Side-chain changes in a nanobody modelled against a KTSC domain-containing protein

The target was a KTSC domain-containing protein from Rhizobiaceae, possibly a single domain of it, with the sequence: MHRIAVSSRLIAEIAYDPDRQHLDVTFQDGVVRELAQVPTKTVSGLLTATSPGSYYMTYIRKVFPRRDGTAASQSARTA

The starting binder was a nanobody (VHH) of 119 residues: QVQLVESGGGLVQAGGSLRLSCAASGSIGSFSIMGWYRQAPGKQRELVATIDFDGDIKYADSVKGRFTISRDNAKNTVYLQMNSLKPEDTAVYYCRHILERSSYLADYWGQGTQVTVSS

Residues are numbered sequentially along each chain, not by an antibody scheme. All structures and outcomes described here were predicted by a model, and none was measured.

The site had two parts. On a target helix, Thr40, Lys41, Ser44, Leu47 and Thr48 met mainly the binder's CDR1 and CDR2 loops, with binder Asp52, Asp54 and Asp56 forming salt bridges to Lys41. The binder's CDR3 loop covered target His2, Ile4 and Pro18, in loops, and Tyr16, on a strand. Each variant was built on and compared with the current lead, the best design up to that point, beginning with the starting nanobody.

The first variant carried asparagine in place of Asp52 in CDR2, and computed binding went down sharply. The aspartate had paired with target Lys41 and hydrogen-bonded to target Ser44, whereas the variant could not be placed reliably on the target. Asparagine is similar in size but neutral, so the lost charge was a plausible cause.

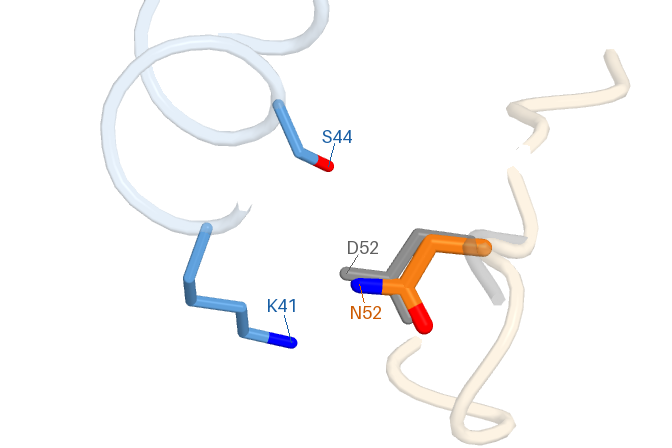
Asparagine in place of Asp52, overlaid on the earlier pose near target Lys41 and Ser44, with the old side chain gray, the new one orange and target residues blue. In every panel, a dashed line is a polar contact in that particular model; the text goes by what most predictions agree on, which may be fewer bonds.

Tyrosine in place of Asp54, also in CDR2, left computed binding about the same and was not kept. The ring still lay against target Lys41 but could not form a salt bridge. Binder Asp52 also lost its bridge, and binder Phe53 its contacts with target Thr40 and Lys41. The contacts did not explain this tolerance, which cautioned against treating any one salt bridge as essential.

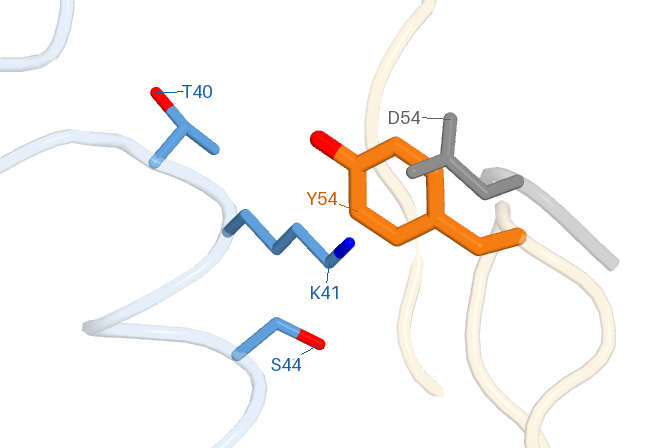
Tyrosine in place of Asp54, with target Thr40, Lys41 and Ser44.

With glutamate in place of the neighbouring Phe53, the modelled interaction was essentially unchanged, and the starting design remained the current lead. Aromatic packing against target Thr40, Lys41 and Ser44 gave way to a hydrogen bond with Ser44. Binder Asp52 lost its own bond to that serine, and binder Leu105 lost a backbone hydrogen bond to target Tyr16 and contact with Pro18. The ring therefore seemed replaceable.

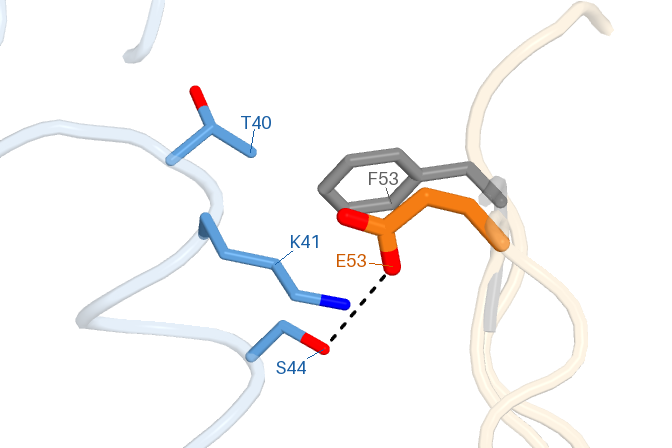
Glutamate in place of Phe53, with target Thr40, Lys41 and Ser44.

Glutamate in place of Asp52 made the modelled interaction stronger, and this variant became the current lead. The new residue kept the salt bridge to target Lys41 and the hydrogen bond to Ser44, while adding a hydrogen bond to Thr48 and packing against Ser44 and Thr48. Binder Phe53 lost contact with target Ser44. The extra methylene group apparently let the same charge reach further along the helix.

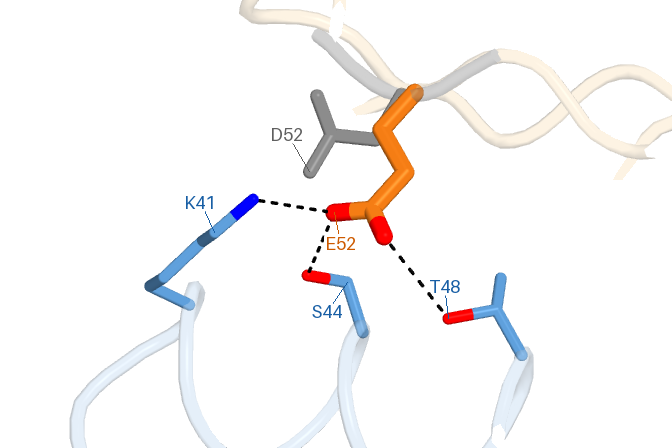
Glutamate in place of Asp52, with target Lys41, Ser44 and Thr48.

In CDR3, arginine in place of Ser103 had a positive predicted effect and was carried forward with Glu52. The serine had only grazed the target from Tyr16 to Asp19. Arginine formed a salt bridge with target Asp17, lay against Asp17 and the like-charged Arg20, and made a backbone hydrogen bond to Asp19. Binder Ser102 also gained a hydrogen bond to target Asp19, so the benefit may have come from a better-seated loop as much as from the charge pair.

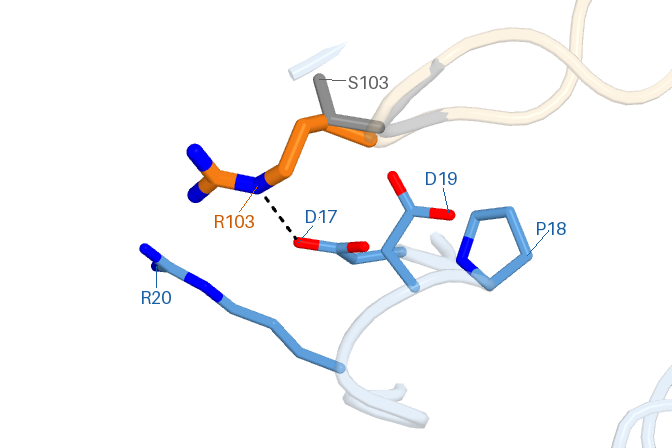
Arginine in place of Ser103, with target Asp17, Pro18, Asp19 and Arg20.

Valine in place of Leu105, further along CDR3, made computed binding go down and was set aside. Valine preserved the packing against target Ile4 and Tyr16 and the backbone hydrogen bond with Tyr16, and also touched Pro18. Although binder Phe31 gained contacts, binder Ile33 parted from target Leu47, and binder Thr50 and Glu52 lost interactions with target Thr48. The shorter, branched side chain may have fitted locally at the expense of the fit along the helix.

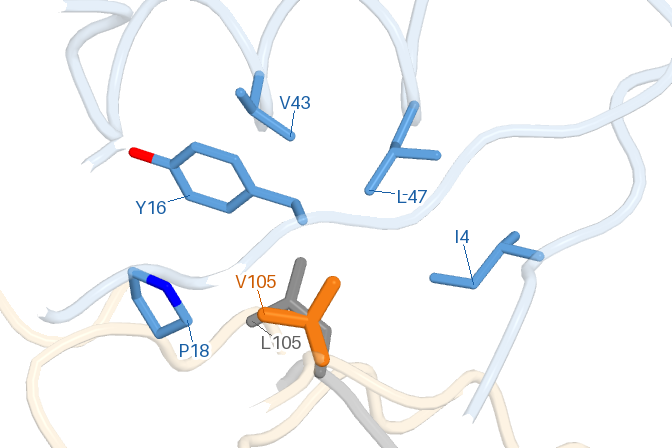
Valine in place of Leu105, with target Ile4, Tyr16, Pro18, Val43 and Leu47.

With phenylalanine in place of Leu105, the modelled interaction got much weaker, and leucine stayed. Leucine had rested against target Ile4 and Tyr16, but no dependable arrangement of the complex emerged for this variant. A rigid ring may have been too bulky for that space.

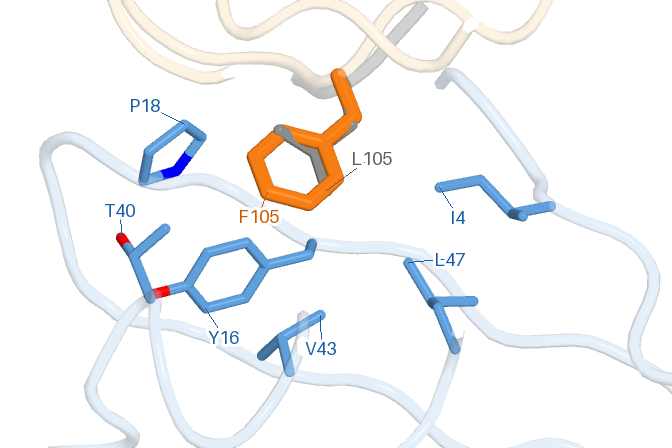
Phenylalanine in place of Leu105, with target residues including Ile4, Tyr16 and Pro18.

Glycine in place of Ser102 in CDR3 had a strongly negative predicted effect and was dropped. The serine's hydrogen bond to target Asp19 disappeared, and glycine made no lasting contact. Across the interface, binder Glu52 lost its hold on target Thr48, and binder Phe53 left target Lys41. Removing the hydroxyl while making the backbone more flexible probably unsettled more than the loop itself.

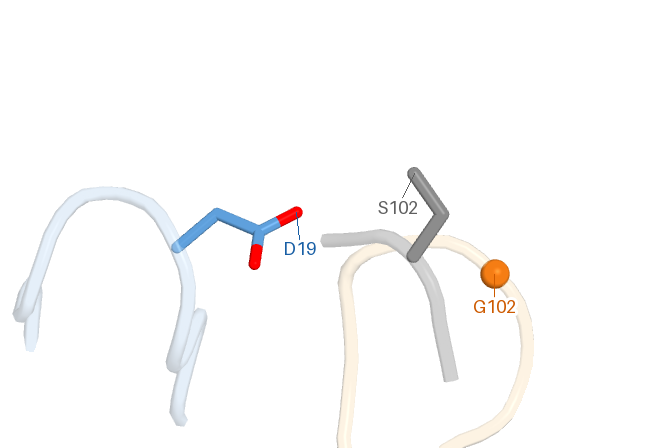
Glycine in place of Ser102, with target Asp19.

The next variant had glutamate in place of Asp54, and computed binding went down steeply, leaving the current lead as it was. Either acid formed a salt bridge with target Lys41, but binder Glu52 now lost its hydrogen bonds to target Ser44 and Thr48 and its packing against Thr48. Size alone was an unlikely reason, since tyrosine had been tolerated here, albeit beside Asp52. A second long acid near the same lysine may have displaced Glu52.

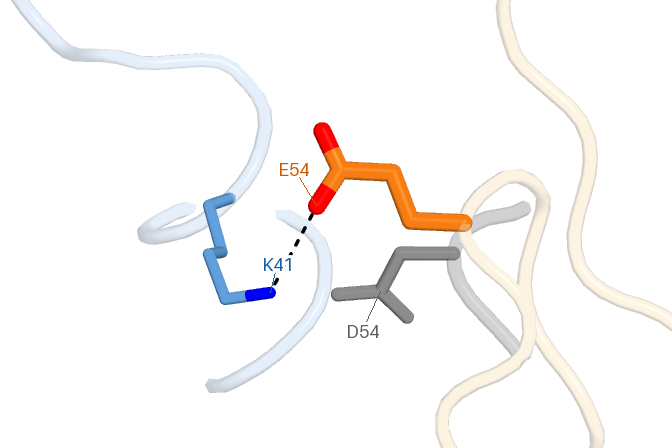
Glutamate in place of Asp54, with target Lys41.

In CDR1, phenylalanine in place of Ser32 made computed binding go up, and it joined Glu52 and Arg103 in the current lead. Serine had made no consistent contact, whereas the ring lay across target Thr40, Val43 and Ser44. Binder Phe53 regained target Ser44, and binder Ile98 reached target Ile4. Covering this partly nonpolar face of the helix seemed to outweigh the loss of backbone hydrogen bonds from binder Arg103 to target Asp19 and from binder Leu105 to target Tyr16.

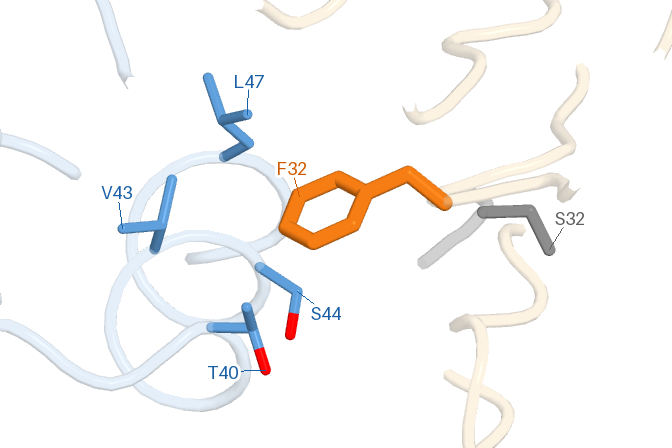
Phenylalanine in place of Ser32, with target Thr40, Val43, Ser44 and Leu47.

Asparagine in place of Phe32 weakened the modelled interaction and was not retained. Like serine, it failed to engage the target where the ring had covered Thr40, Val43 and Ser44. Binder Phe31 picked up target Thr40 and Ser44, but the contacts that binder Phe53 and Ile98 had just gained were lost. The results with both small polar residues suggested a preference for a large nonpolar side chain here.

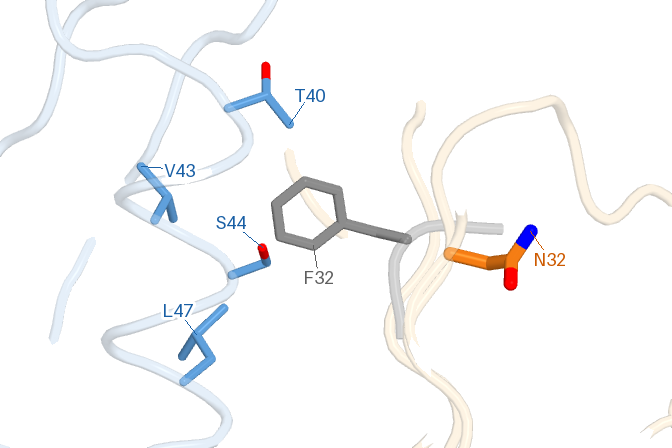
Asparagine in place of Phe32, with target Thr40, Val43, Ser44 and Leu47.

For histidine in place of Arg103, the predicted effect was roughly neutral, and arginine remained. Histidine exchanged the salt bridge with target Asp17 for a hydrogen bond and rested against Asp17 and Asp19. It also removed a positive charge from beside target Arg20, so lost attraction and relieved repulsion may have balanced.

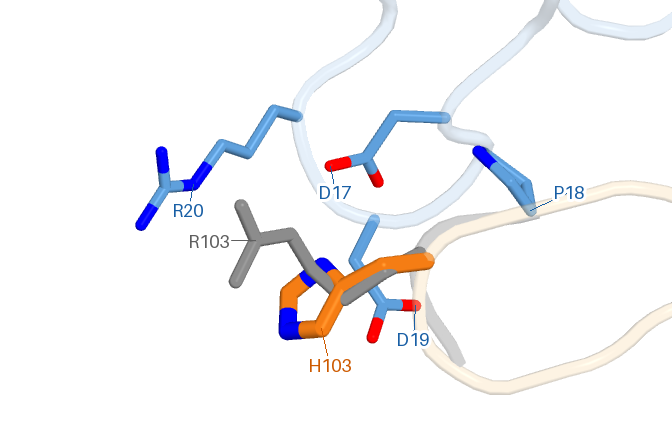
Histidine in place of Arg103, with target Asp17, Pro18, Asp19 and Arg20.

Glycine in place of Arg103 left computed binding about level and was not adopted. The contacts with target Asp17 and Arg20 vanished, replaced only by a backbone hydrogen bond to target Asp19. The salt bridge thus appeared to add little on balance, and the contacts did not settle why arginine had outperformed serine yet only matched glycine.

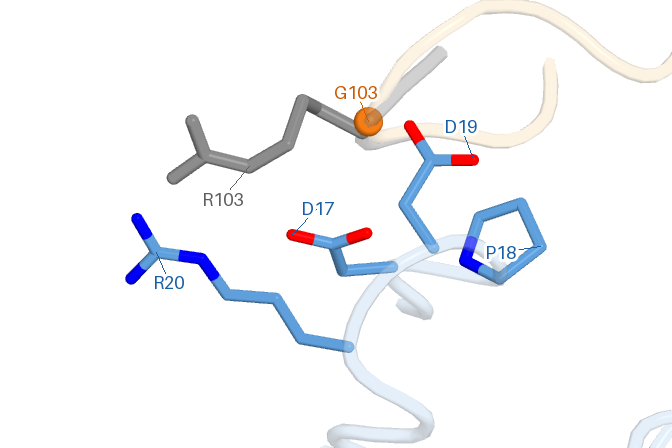
Glycine in place of Arg103, with target Asp17, Pro18, Asp19 and Arg20.

Aspartate in place of Glu52 restored the starting residue, and the modelled interaction got weaker, so glutamate was kept. The salt bridge to target Lys41 and the hydrogen bond to Ser44 survived, but the packing against Ser44 and Thr48 did not. Because Glu52 no longer hydrogen-bonded to target Thr48 in the current lead, this comparison pointed to packing as the longer acid's advantage.

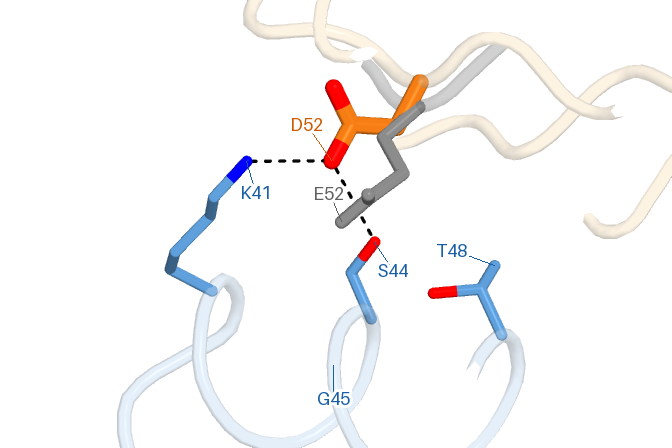
Aspartate in place of Glu52, with target Lys41, Ser44, Gly45 and Thr48.

With alanine in place of Leu105, computed binding went down by a wide margin, and the change was discarded. The model found no trustworthy placement for this binder. A lone methyl group presumably could not fill the space that leucine had occupied against target Ile4 and Tyr16.

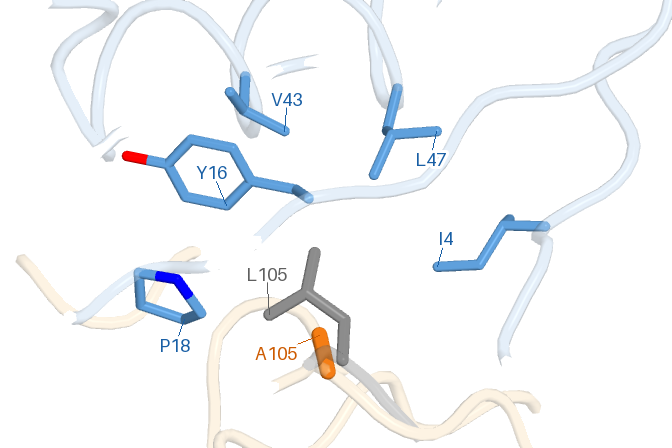
Alanine in place of Leu105, overlaid on the earlier pose, with target Ile4, Tyr16, Pro18, Val43 and Leu47.

Aspartate in place of Tyr104 in CDR3 had a negative predicted effect, and tyrosine stayed. Both residues lay against target His2. The aspartate added a hydrogen bond to the histidine's backbone, and binder Asp107 gained a backbone hydrogen bond with the same residue. Such bonds must compete with water, and they may have been worth less than the broad aromatic surface given up.

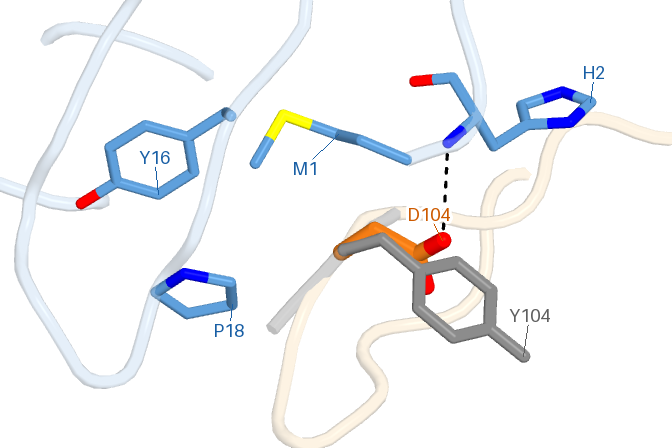
Aspartate in place of Tyr104, with target Met1, His2, Tyr16 and Pro18.

Phenylalanine in place of Leu105 was tried again, now alongside Phe32, and the modelled interaction got far weaker, so the current lead stood. The binder shifted, with the ring lying against target His2 and Ile4 instead of Ile4 and Tyr16, and its backbone pairing with that of target Arg3. Binder Phe32, Arg96 and Ile98 gained contacts with target Leu47, but binder Ile33, Thr50 and Glu52 each lost packing along the helix. This again suggested that the ring did not fit leucine's space.

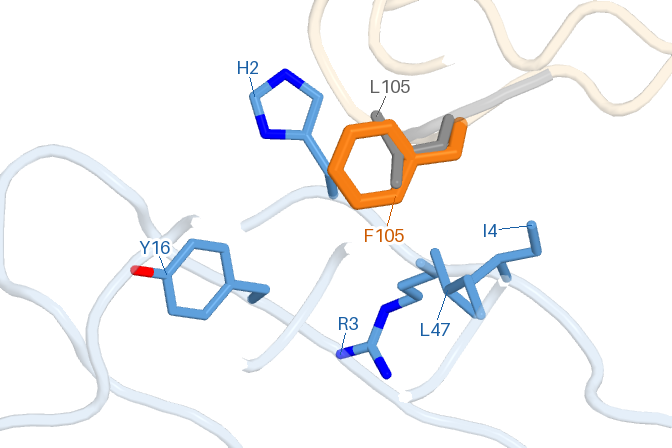
Phenylalanine in place of Leu105, with the earlier binder overlaid on the new pose beside target His2, Arg3, Ile4, Tyr16 and Leu47.

The best design overall carried phenylalanine in place of Ser32, glutamate in place of Asp52 and arginine in place of Ser103. Its computed binding was far above that of the starting nanobody, and its interface was predicted with confidence. Its sequence was: QVQLVESGGGLVQAGGSLRLSCAASGSIGSFFIMGWYRQAPGKQRELVATIEFDGDIKYADSVKGRFTISRDNAKNTVYLQMNSLKPEDTAVYYCRHILERSRYLADYWGQGTQVTVSS

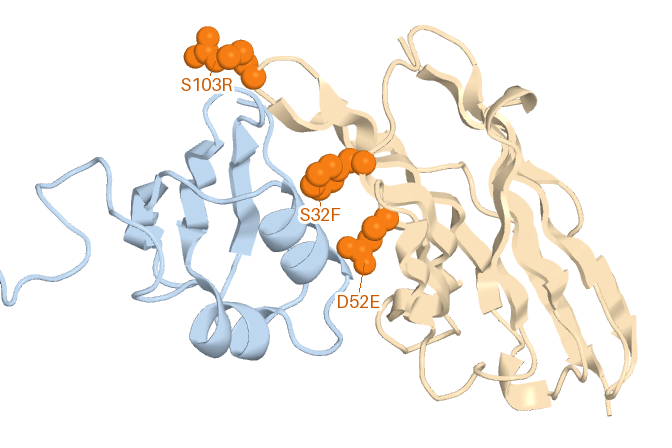
The whole final complex, with the target pale blue, the binder pale orange and the side chains that differ from the start as orange spheres.

Taken together, the predictions favored a binder that held both the target helix and the patch around target Ile4 and Tyr16. Against the helix, they preferred a large nonpolar side chain such as phenylalanine at binder position 32, and at position 52 an acid long enough to reach both target Lys41 and Thr48. In CDR3, they favored leucine at 105 against target Ile4 and Tyr16, serine at 102 beside target Asp19, and tyrosine over aspartate at 104 against target His2. Binder position 103 was more permissive, with arginine preferred to serine but matched by histidine and glycine, while glutamate at 53 and tyrosine at 54 were each tolerated in the starting design. The predictions argued most strongly against asparagine at 52, glutamate at 54 beside Glu52, glycine at 102, and a much smaller or bulkier residue at 105, where even valine carried a cost.